The target is the ribonuclease P protein component from Planctomycetota.

Target sequence: MRLYLRKKQRIVKERDFKTIFAHKCFVSNKMMRLYAAGNGLDFPRFGISISRKCGPAVVRNRLKRLAREAFRLNQHDLPAGRDYLLILTARKPINKEWSTSVMKYHTFESHFLKLVEVLSKKPCFQIDCQEQKTGPENH

Starting nanobody, numbered sequentially along the chain: QVQLVESGGGLVQPGGRLRLSCAASGFPTIIPRMQWYRQSPGTERELVAAIRRFLGKTDYGDSVKGRFTISRDNAKTTVYLEMNSLKPEDTATYYCSARQSGRDYWGRGTQVTVSS

Folding the sequences together gives this model.
């Protein structure tokens, strides 16, 4: 099984972000918020938005790479047919986990997958899957 | 470090039942997509059943559809294979498998023997 992140799986347009936000299907923790919306495709797509409060561009670009890697390595495990939009927000400095020198991939991955688990149990997530999907399960 | 430990194998008569368990440890998240494979001497491993990490979607090999059921208990980090209407052809070593972050993990296997 190949673990490529193809360009068509990336959500980069502001219009697409606004559409996903308007769906209002999300969960959050202290570090991040995860939105999902049905996309009518047989594969998942991924977008990331990082507040300037998370740090300088070097830090934000590293966090983008961590997020894209977490999606890339787990894409075949994620429920298909949805766009996922991950929002990284800095709250007041509570601890050092937001520093790129401290945030490790496995810690980031764990937070991301936990949010997917919680989100996947919400009715707003399950209704989108049932209403839009008629094809075979991706993977 | 990840460990997968199978249990519940044994000798059973044709038409009988067994329940296999796979205790998973060392994953930093909820346990991933989990799979049961089996292998008889002189054959390649074949997929028996799989259960996705999310939404509980399952998949089965054609030879076991309707007879076997895979399930997971995230709180106990355990995956089960309920095997009903067992046939001599189901005799094999059964392996629990997982994939996390592009890496494959395997248990040591548990023997199932279906014989009179």
């Amino acid at each position: 099984m190949r673990l490529y992140l193809r360009k068509k799986q990336r959500i980069v347009k502001e219009r697409d972000f606004k559409t996903i936000f308007a769906h209002k299907c999300f969960v959050s923790n202290k570090m991040m918020r995860l939105y999902a919306a049905g996309n009518g495709l047989d594969f998942p797509r991924f977008g990331i938005s990082i507040s300037r409060k998370c740090g300088p561009a070097v830090v934000r670009n590293r966090l983008k790479r961590l997020a894209r890697e977490a999606f890339r390595l787990n894409q075949h495990d994620l429920p298909a047919g949805r766009d996922y939009l991950l929002i990284l927000t800095a709250r007041k400095p509570i601890n050092k986990e937001w520093s790129t020198s401290v945030m490790k991939y496995h810690t980031f991955e764990s937070h991301f997958l936990k949010l997917v688990e919680v989100l996947s149990k919400k009715p707003c997530f399950q209704i989108d899957c049932q209403e839009q999907k008629t094809g075979p399960e991706n993977h | 470090q990840v460990q997968l430990v199978e249990s519940g194998g044994g000798l059973v008569q044709p038409g009988g039942r067994l329940r296999l368990s796979c205790a998973a440890s060392g994953f930093p998240t909820i346990i991933p997509r989990m799979q049961w494979y089996r292998q008889s001497p002189g054959t390649e491993r074949e997929l028996v059943a799989a259960i996705r990490r999310f939404l509980g979607k399952t998949d089965y090999g054609d030879s076991v559809k309707g007879r076997f059921t895979i399930s997971r208990d995230n709180a106990k980090t355990t995956v089960y294979l309920e095997m009903n209407s067992l046939k001599p052809e189901d005799t094999a070593t059964y392996y629990c498998s997982a994939r996390q972050s592009g890496r494959d993990y395997w248990g040591r296997g548990t023997q199932v023997t279906v014989s009179s």

Nothing here was measured: the structures and all effects on binding are computed predictions.

What happens with I30->S and K57->N in the nanobody? I30, in CDR1, rests against target E117, while K57, in CDR2, has no lasting contact. The pair is predicted to be tolerated, with little change, and the starting design remains the current lead. S30 hydrogen-bonds to E117, N57 stays uninvolved, and binder R53 loses its salt bridge to target D77. The gain and loss may roughly cancel.

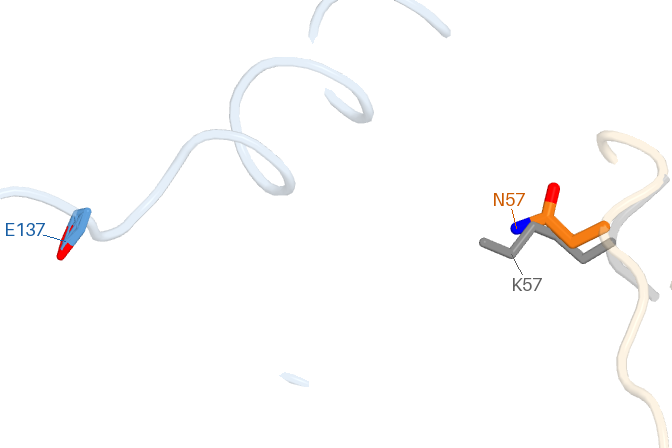
K57->N near target E137, with the old side chain in gray, the new one in orange and the target in blue. These views use one predicted model apiece and draw its polar contacts as dashes; only those that persist from model to model count as bonds in the text.

How do R33->T and F54->L fare? R33, in CDR1, only grazes target D77, whereas F54, in CDR2, lies against target D77, L78, P79, L113, V116 and E117. The variant scores far below the current lead and has no reliable binding pose. Leucine may be unable to cover this largely nonpolar patch as a flat ring does, though R33->T could also contribute.

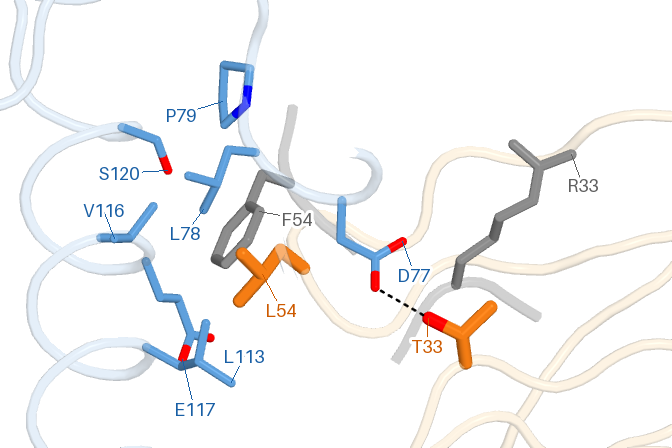
F54->L and R33->T, with target D77, L78, P79, L113, V116 and E117.

What if R33->Y is paired with S101->I? Binder R33 is at the fringe of target D77, and S101, in CDR3, hydrogen-bonds to target E109. The calculation disfavors the pair and cannot place the nanobody with confidence. Isoleucine has no hydroxyl to offer E109, a plausible cost that cannot be separated from the effect of the tyrosine.

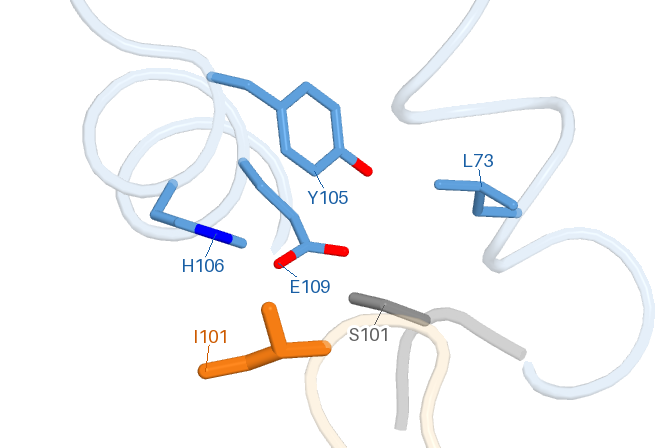
S101->I, with target L73, Y105, H106 and E109.

What do T29->Q and P32->K do to CDR1? T29 sits against target S110 and L113, and P32 brushes target D77. Together they are predicted to diminish binding sharply. No dependable pose emerges, so the cause is uncertain, but two longer polar side chains may fit poorly near the target's nonpolar L113.

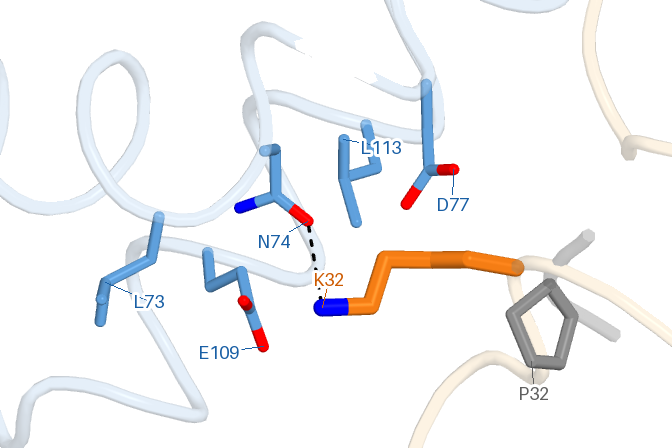
P32->K, with target L73, N74, D77, E109 and L113.

How does CDR2 respond to R53->D and F54->R? R53 forms a salt bridge with target D77, and F54 covers the target patch around L78 and V116. The change is predicted to be severely damaging, and the pose becomes uncertain. Aspartate could repel D77, while arginine would bring a charge to a mostly hydrophobic surface.

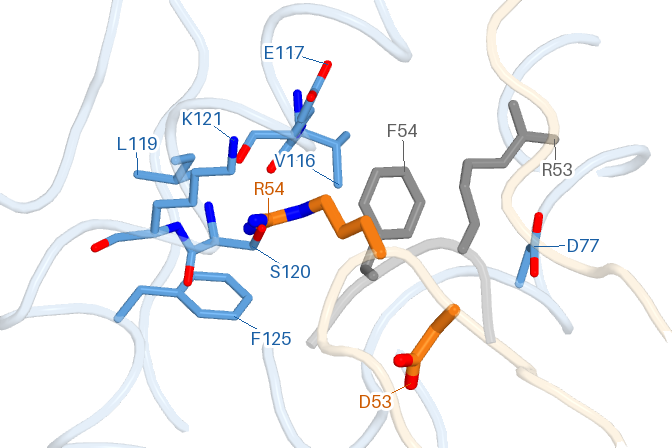
F54->R and R53->D laid onto the earlier design's pose, with target D77, V116, E117, S120 and F125.

What comes of I30->R with S101->K? Binder I30 touches target E117, and binder S101 hydrogen-bonds to target E109. This variant scores below the current lead, with no trustworthy pose. Both new side chains are positive and replace residues beside glutamates, so opposite charge alone seems insufficient. Their length and flexibility may outweigh the attraction.

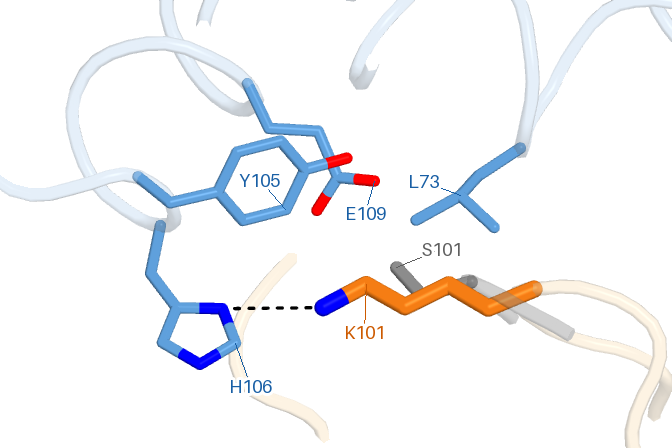
S101->K, with target L73, Y105, H106 and E109.

What if F54->L comes with R99->K? F54 occupies its hydrophobic patch on the target, and R99, in CDR3, leans on target M1. Binding is predicted to diminish, and the nanobody finds no convincing placement. Both variants carrying L54 have lost ground, which casts suspicion on removing the ring, although neither isolates that mutation.

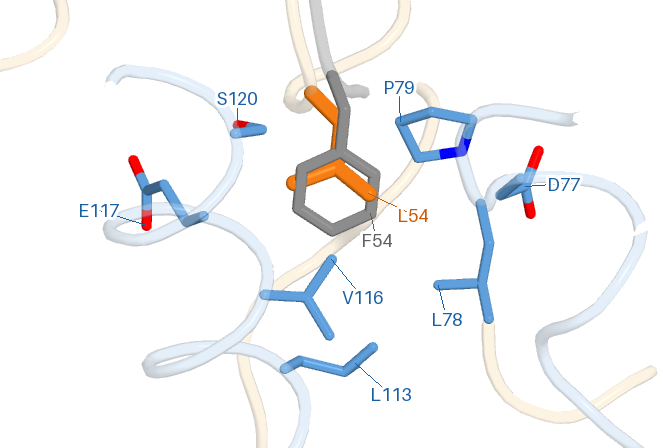
F54->L, with target D77, L78, P79, L113, V116 and E117.

What is the effect of R52->Y, F54->N and K57->R, all in CDR2? R52 and K57 have no consistent hold on the target, while F54 spans the surface from target L78 to V116. The calculation strongly disfavors the trio and yields no reliable pose. A small polar amide is probably a poor substitute for the phenyl ring, though the other mutations may share the blame.

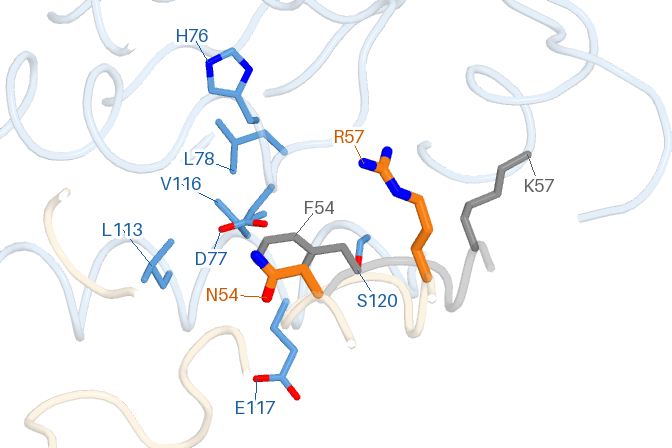
F54->N and K57->R, with target H76, D77, L78, L113, V116 and E117.

How about F54->D with L55->P? Next to F54 and its patch, L55 of CDR2 nestles against target P79, S120 and F125. The variant scores far below the current lead, and its placement is unresolved. Aspartate would put a negative charge near the target's acidic D77 and E117, and proline may distort the loop.

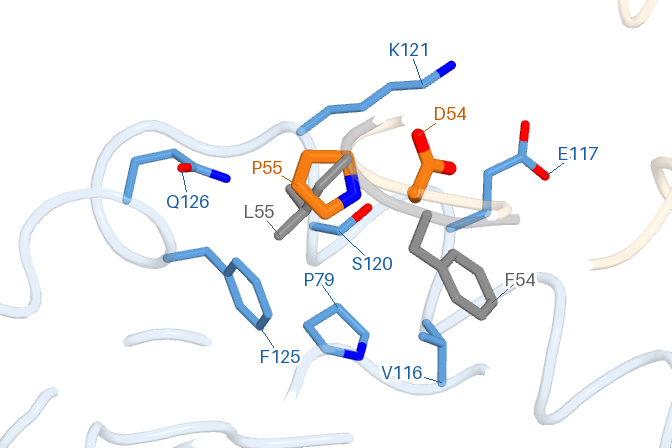
F54->D and L55->P, with target P79, V116, E117, S120 and F125.

What follows from P32->L and L55->G? Binder P32 scarcely reaches target D77, whereas binder L55 contacts target P79, S120 and F125. The pair is predicted to boost binding greatly and becomes the current lead. The pose shifts: L32 settles against target N74, D77 and L113, and G55 has no lasting contact. Binder P28 now meets target H106, and binder I30 reaches target L113. Binder R52 takes over the D77 salt bridge from R53, and F54 loses touch with D77. The added nonpolar contact at 32 is the likelier source of the gain, but glycine may help the loop adjust.

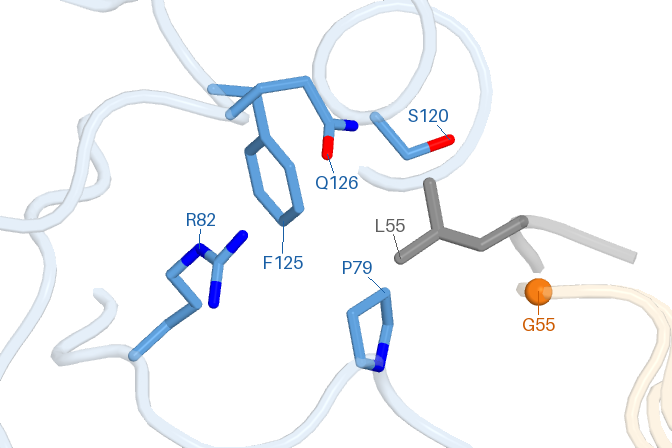
L55->G, with target P79, R82, S120, F125 and Q126.

What do I30->V and L32->G make of this new arrangement? Binder I30 lies against target L113 and E117, and binder L32 against target N74, D77 and L113. The calculation disfavors the variant. V30 touches S110 and L113, but G32 only skims D77, and the binder's R52 salt bridge disappears. Binder T29 trades its contact with target S110 for a hydrogen bond to the H106 backbone, and binder F54 reaches L113. These gains apparently fall short, suggesting that position 32 needs some bulk.

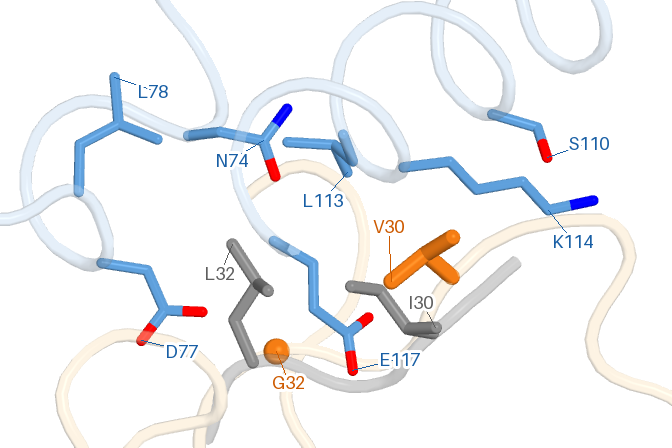
I30->V and L32->G, with target N74, D77, L78, S110, L113 and E117.

What happens with F54->Y and G102->S? Binder F54 now rests on target L78, P79, V116 and E117, while G102, in CDR3, grazes target L3 and L73. The mutations are predicted to be damaging. Y54 keeps the nonpolar partners but loses E117, and S102 only brushes L73 and E109. Binder P28 and I30 also let go of target H106 and L113, respectively. The added hydroxyls may nudge the nanobody out of its close fit.

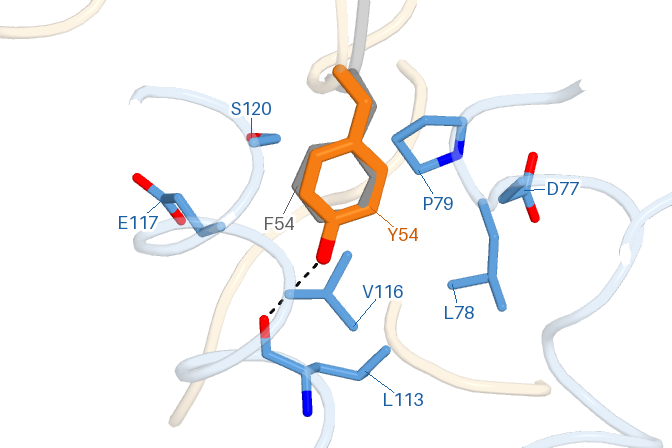
F54->Y, with target D77, L78, P79, L113, V116 and E117.

How do P28->V and T29->F fare in CDR1? P28 touches target H106, and T29 touches target S110. The variant scores below the current lead. V28 makes no persistent contact, and F29 lies against H106 instead of S110. The large ring appears only to take over a contact that the loop already had.

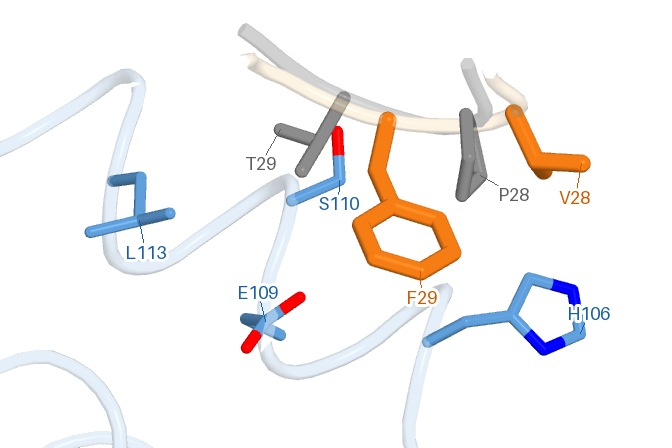
T29->F and P28->V, with target H106, E109, S110 and L113.

What about R33->A with S101->H? Binder R33 lightly touches target M1 and D77, and binder S101 hydrogen-bonds to target E109. The pair is predicted to be tolerated, scoring about level with the current lead, which stays in place. H101 keeps the hydrogen bond and adds contact with target L73, while A33 just reaches D77. Binder T29 moves from target S110 to E109, and binder R53 meets target E117. Preserving the bond to E109 may help explain the even result.

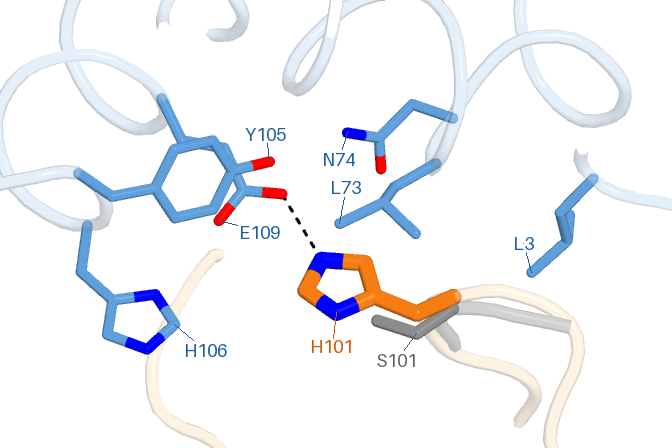
S101->H, with the old binder laid onto the new pose and target L3, L73, N74, Y105, H106 and E109 drawn.

What do F54->W and S101->R bring? Binder F54 covers target L78, P79, V116 and E117, and binder S101 bonds to target E109. They are predicted to diminish binding. Yet W54 keeps those partners and adds a hydrogen bond to E117, while R101 forms a salt bridge with E109 and lies along target Y105 and H106. The contacts do not explain the loss; crowding or the cost of burying polar groups might.

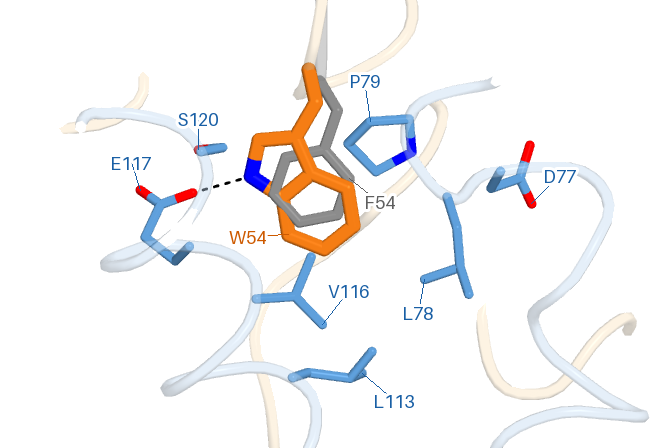
F54->W, with target D77, L78, P79, L113, V116 and E117.

What is the result of P28->I, L32->I and S101->T? In the binder, P28 touches target H106, L32 meets target N74, D77 and L113, and S101 hydrogen-bonds to target E109. The calculation favors this variant, making it the current lead. T101 retains the hydrogen bond and gains contact with target Y105 and H106. I32 keeps N74 and D77 while binder F54 picks up L113, but I28 has no stable contact and binder T29 leaves target S110. Threonine's extra methyl group is a plausible benefit, though no mutation can be credited alone.

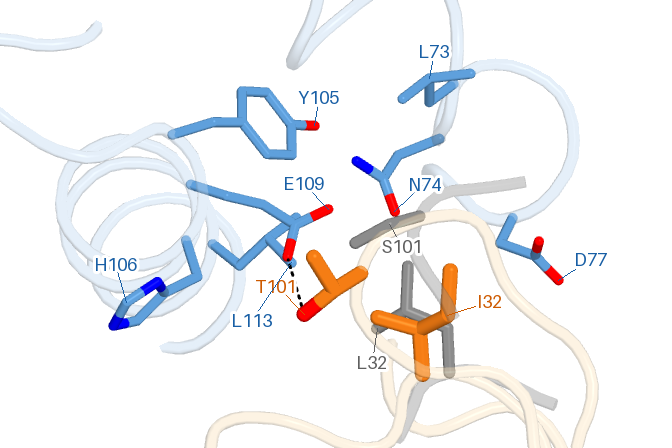
S101->T and L32->I, with target L73, N74, D77, Y105, H106, E109 and L113.

What if I30->N is combined with G55->L? In the current lead, I30 lies against target S110, L113 and K114, and G55 has no regular partner. The pair is predicted to be advantageous and becomes the current lead. N30 hydrogen-bonds to target E109 and the H106 backbone while still touching S110 and L113. L55 regains target P79, S120 and F125. Binder I32 and R53 also reach L113, and F54 returns to target D77. Both the polar anchor and the restored leucine may help, which suggests that the earlier gain did not depend on glycine at 55.

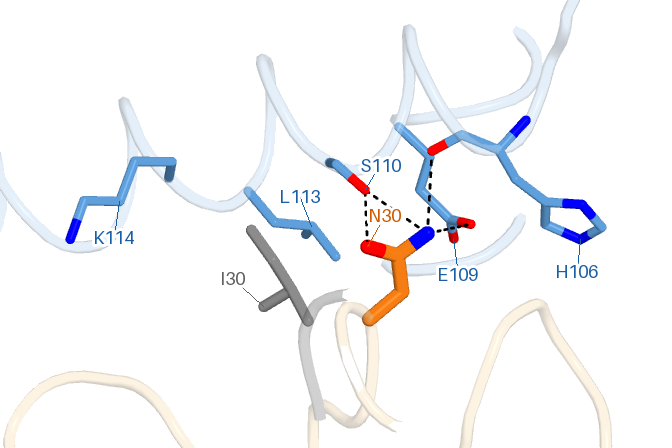
I30->N, with target H106, E109, S110, L113 and K114.

How do F54->I and R99->I fare? Binder F54 contacts target D77, L78, P79, L113, V116 and E117, while binder R99 only grazes target L3 and D77. The variant scores far below the current lead and has no credible pose. Isoleucine is hydrophobic but branched, so the patch may need phenylalanine's shape as well, although R99->I could also matter.

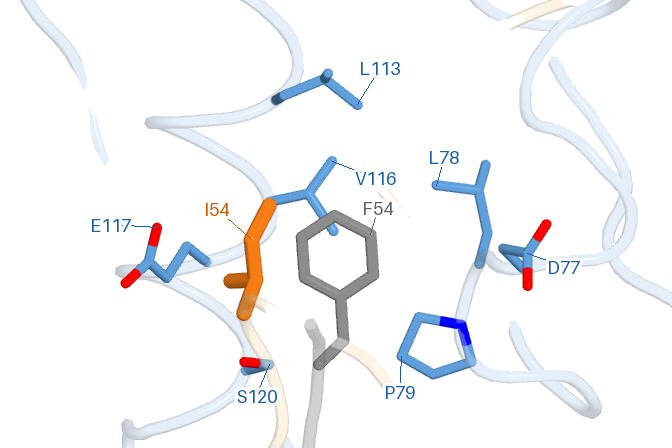
F54->I laid onto the earlier design's pose, with target D77, L78, P79, L113, V116 and E117.

The best design overall carries P28->I, I30->N, P32->I and S101->T, with L55 restored. It scores far above the starting nanobody, and its interface is predicted with confidence.

Final sequence: QVQLVESGGGLVQPGGRLRLSCAASGFITNIIRMQWYRQSPGTERELVAAIRRFLGKTDYGDSVKGRFTISRDNAKTTVYLEMNSLKPEDTATYYCSARQTGRDYWGRGTQVTVSS

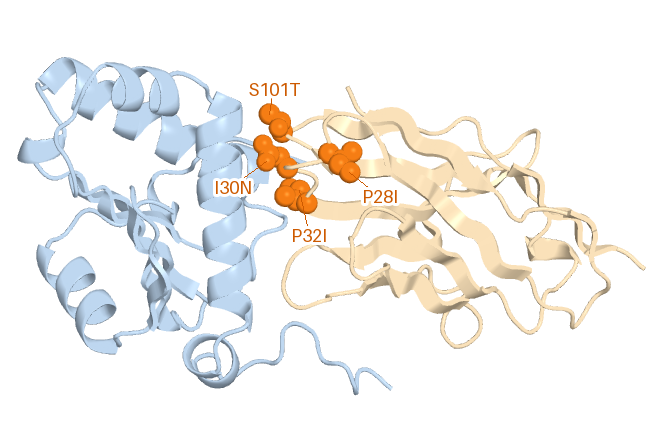
The whole final complex, with the target in pale blue, the binder in pale orange and side chains that differ from the start as orange spheres.

For this target, the predictions favor a hydrophobic center with polar anchors around it. Binder position 54 is best left as phenylalanine, covering target L78, P79, L113 and V116, with leucine at 55 extending the contact to S120 and F125. Position 32 suits leucine or isoleucine against target N74, D77 and L113. Compact, neutral hydrogen-bond donors suit the region of target H106 and E109, namely asparagine at binder position 30 and threonine at 101. In the final model, binder R33 and R52 form salt bridges with target D77, binder R53 and framework K76 do so with target E117, and binder F27 rests on target H106.

The calculations disfavor every variant that replaces F54, even with another aromatic residue, along with those carrying glycine or lysine at 32, arginine at 30, or lysine, arginine or isoleucine at 101. Each of these came with other mutations, so the individual preferences are inferences. The pattern favors keeping the phenylalanine, filling the space at 32, and meeting target E109 with short polar side chains rather than long charged ones.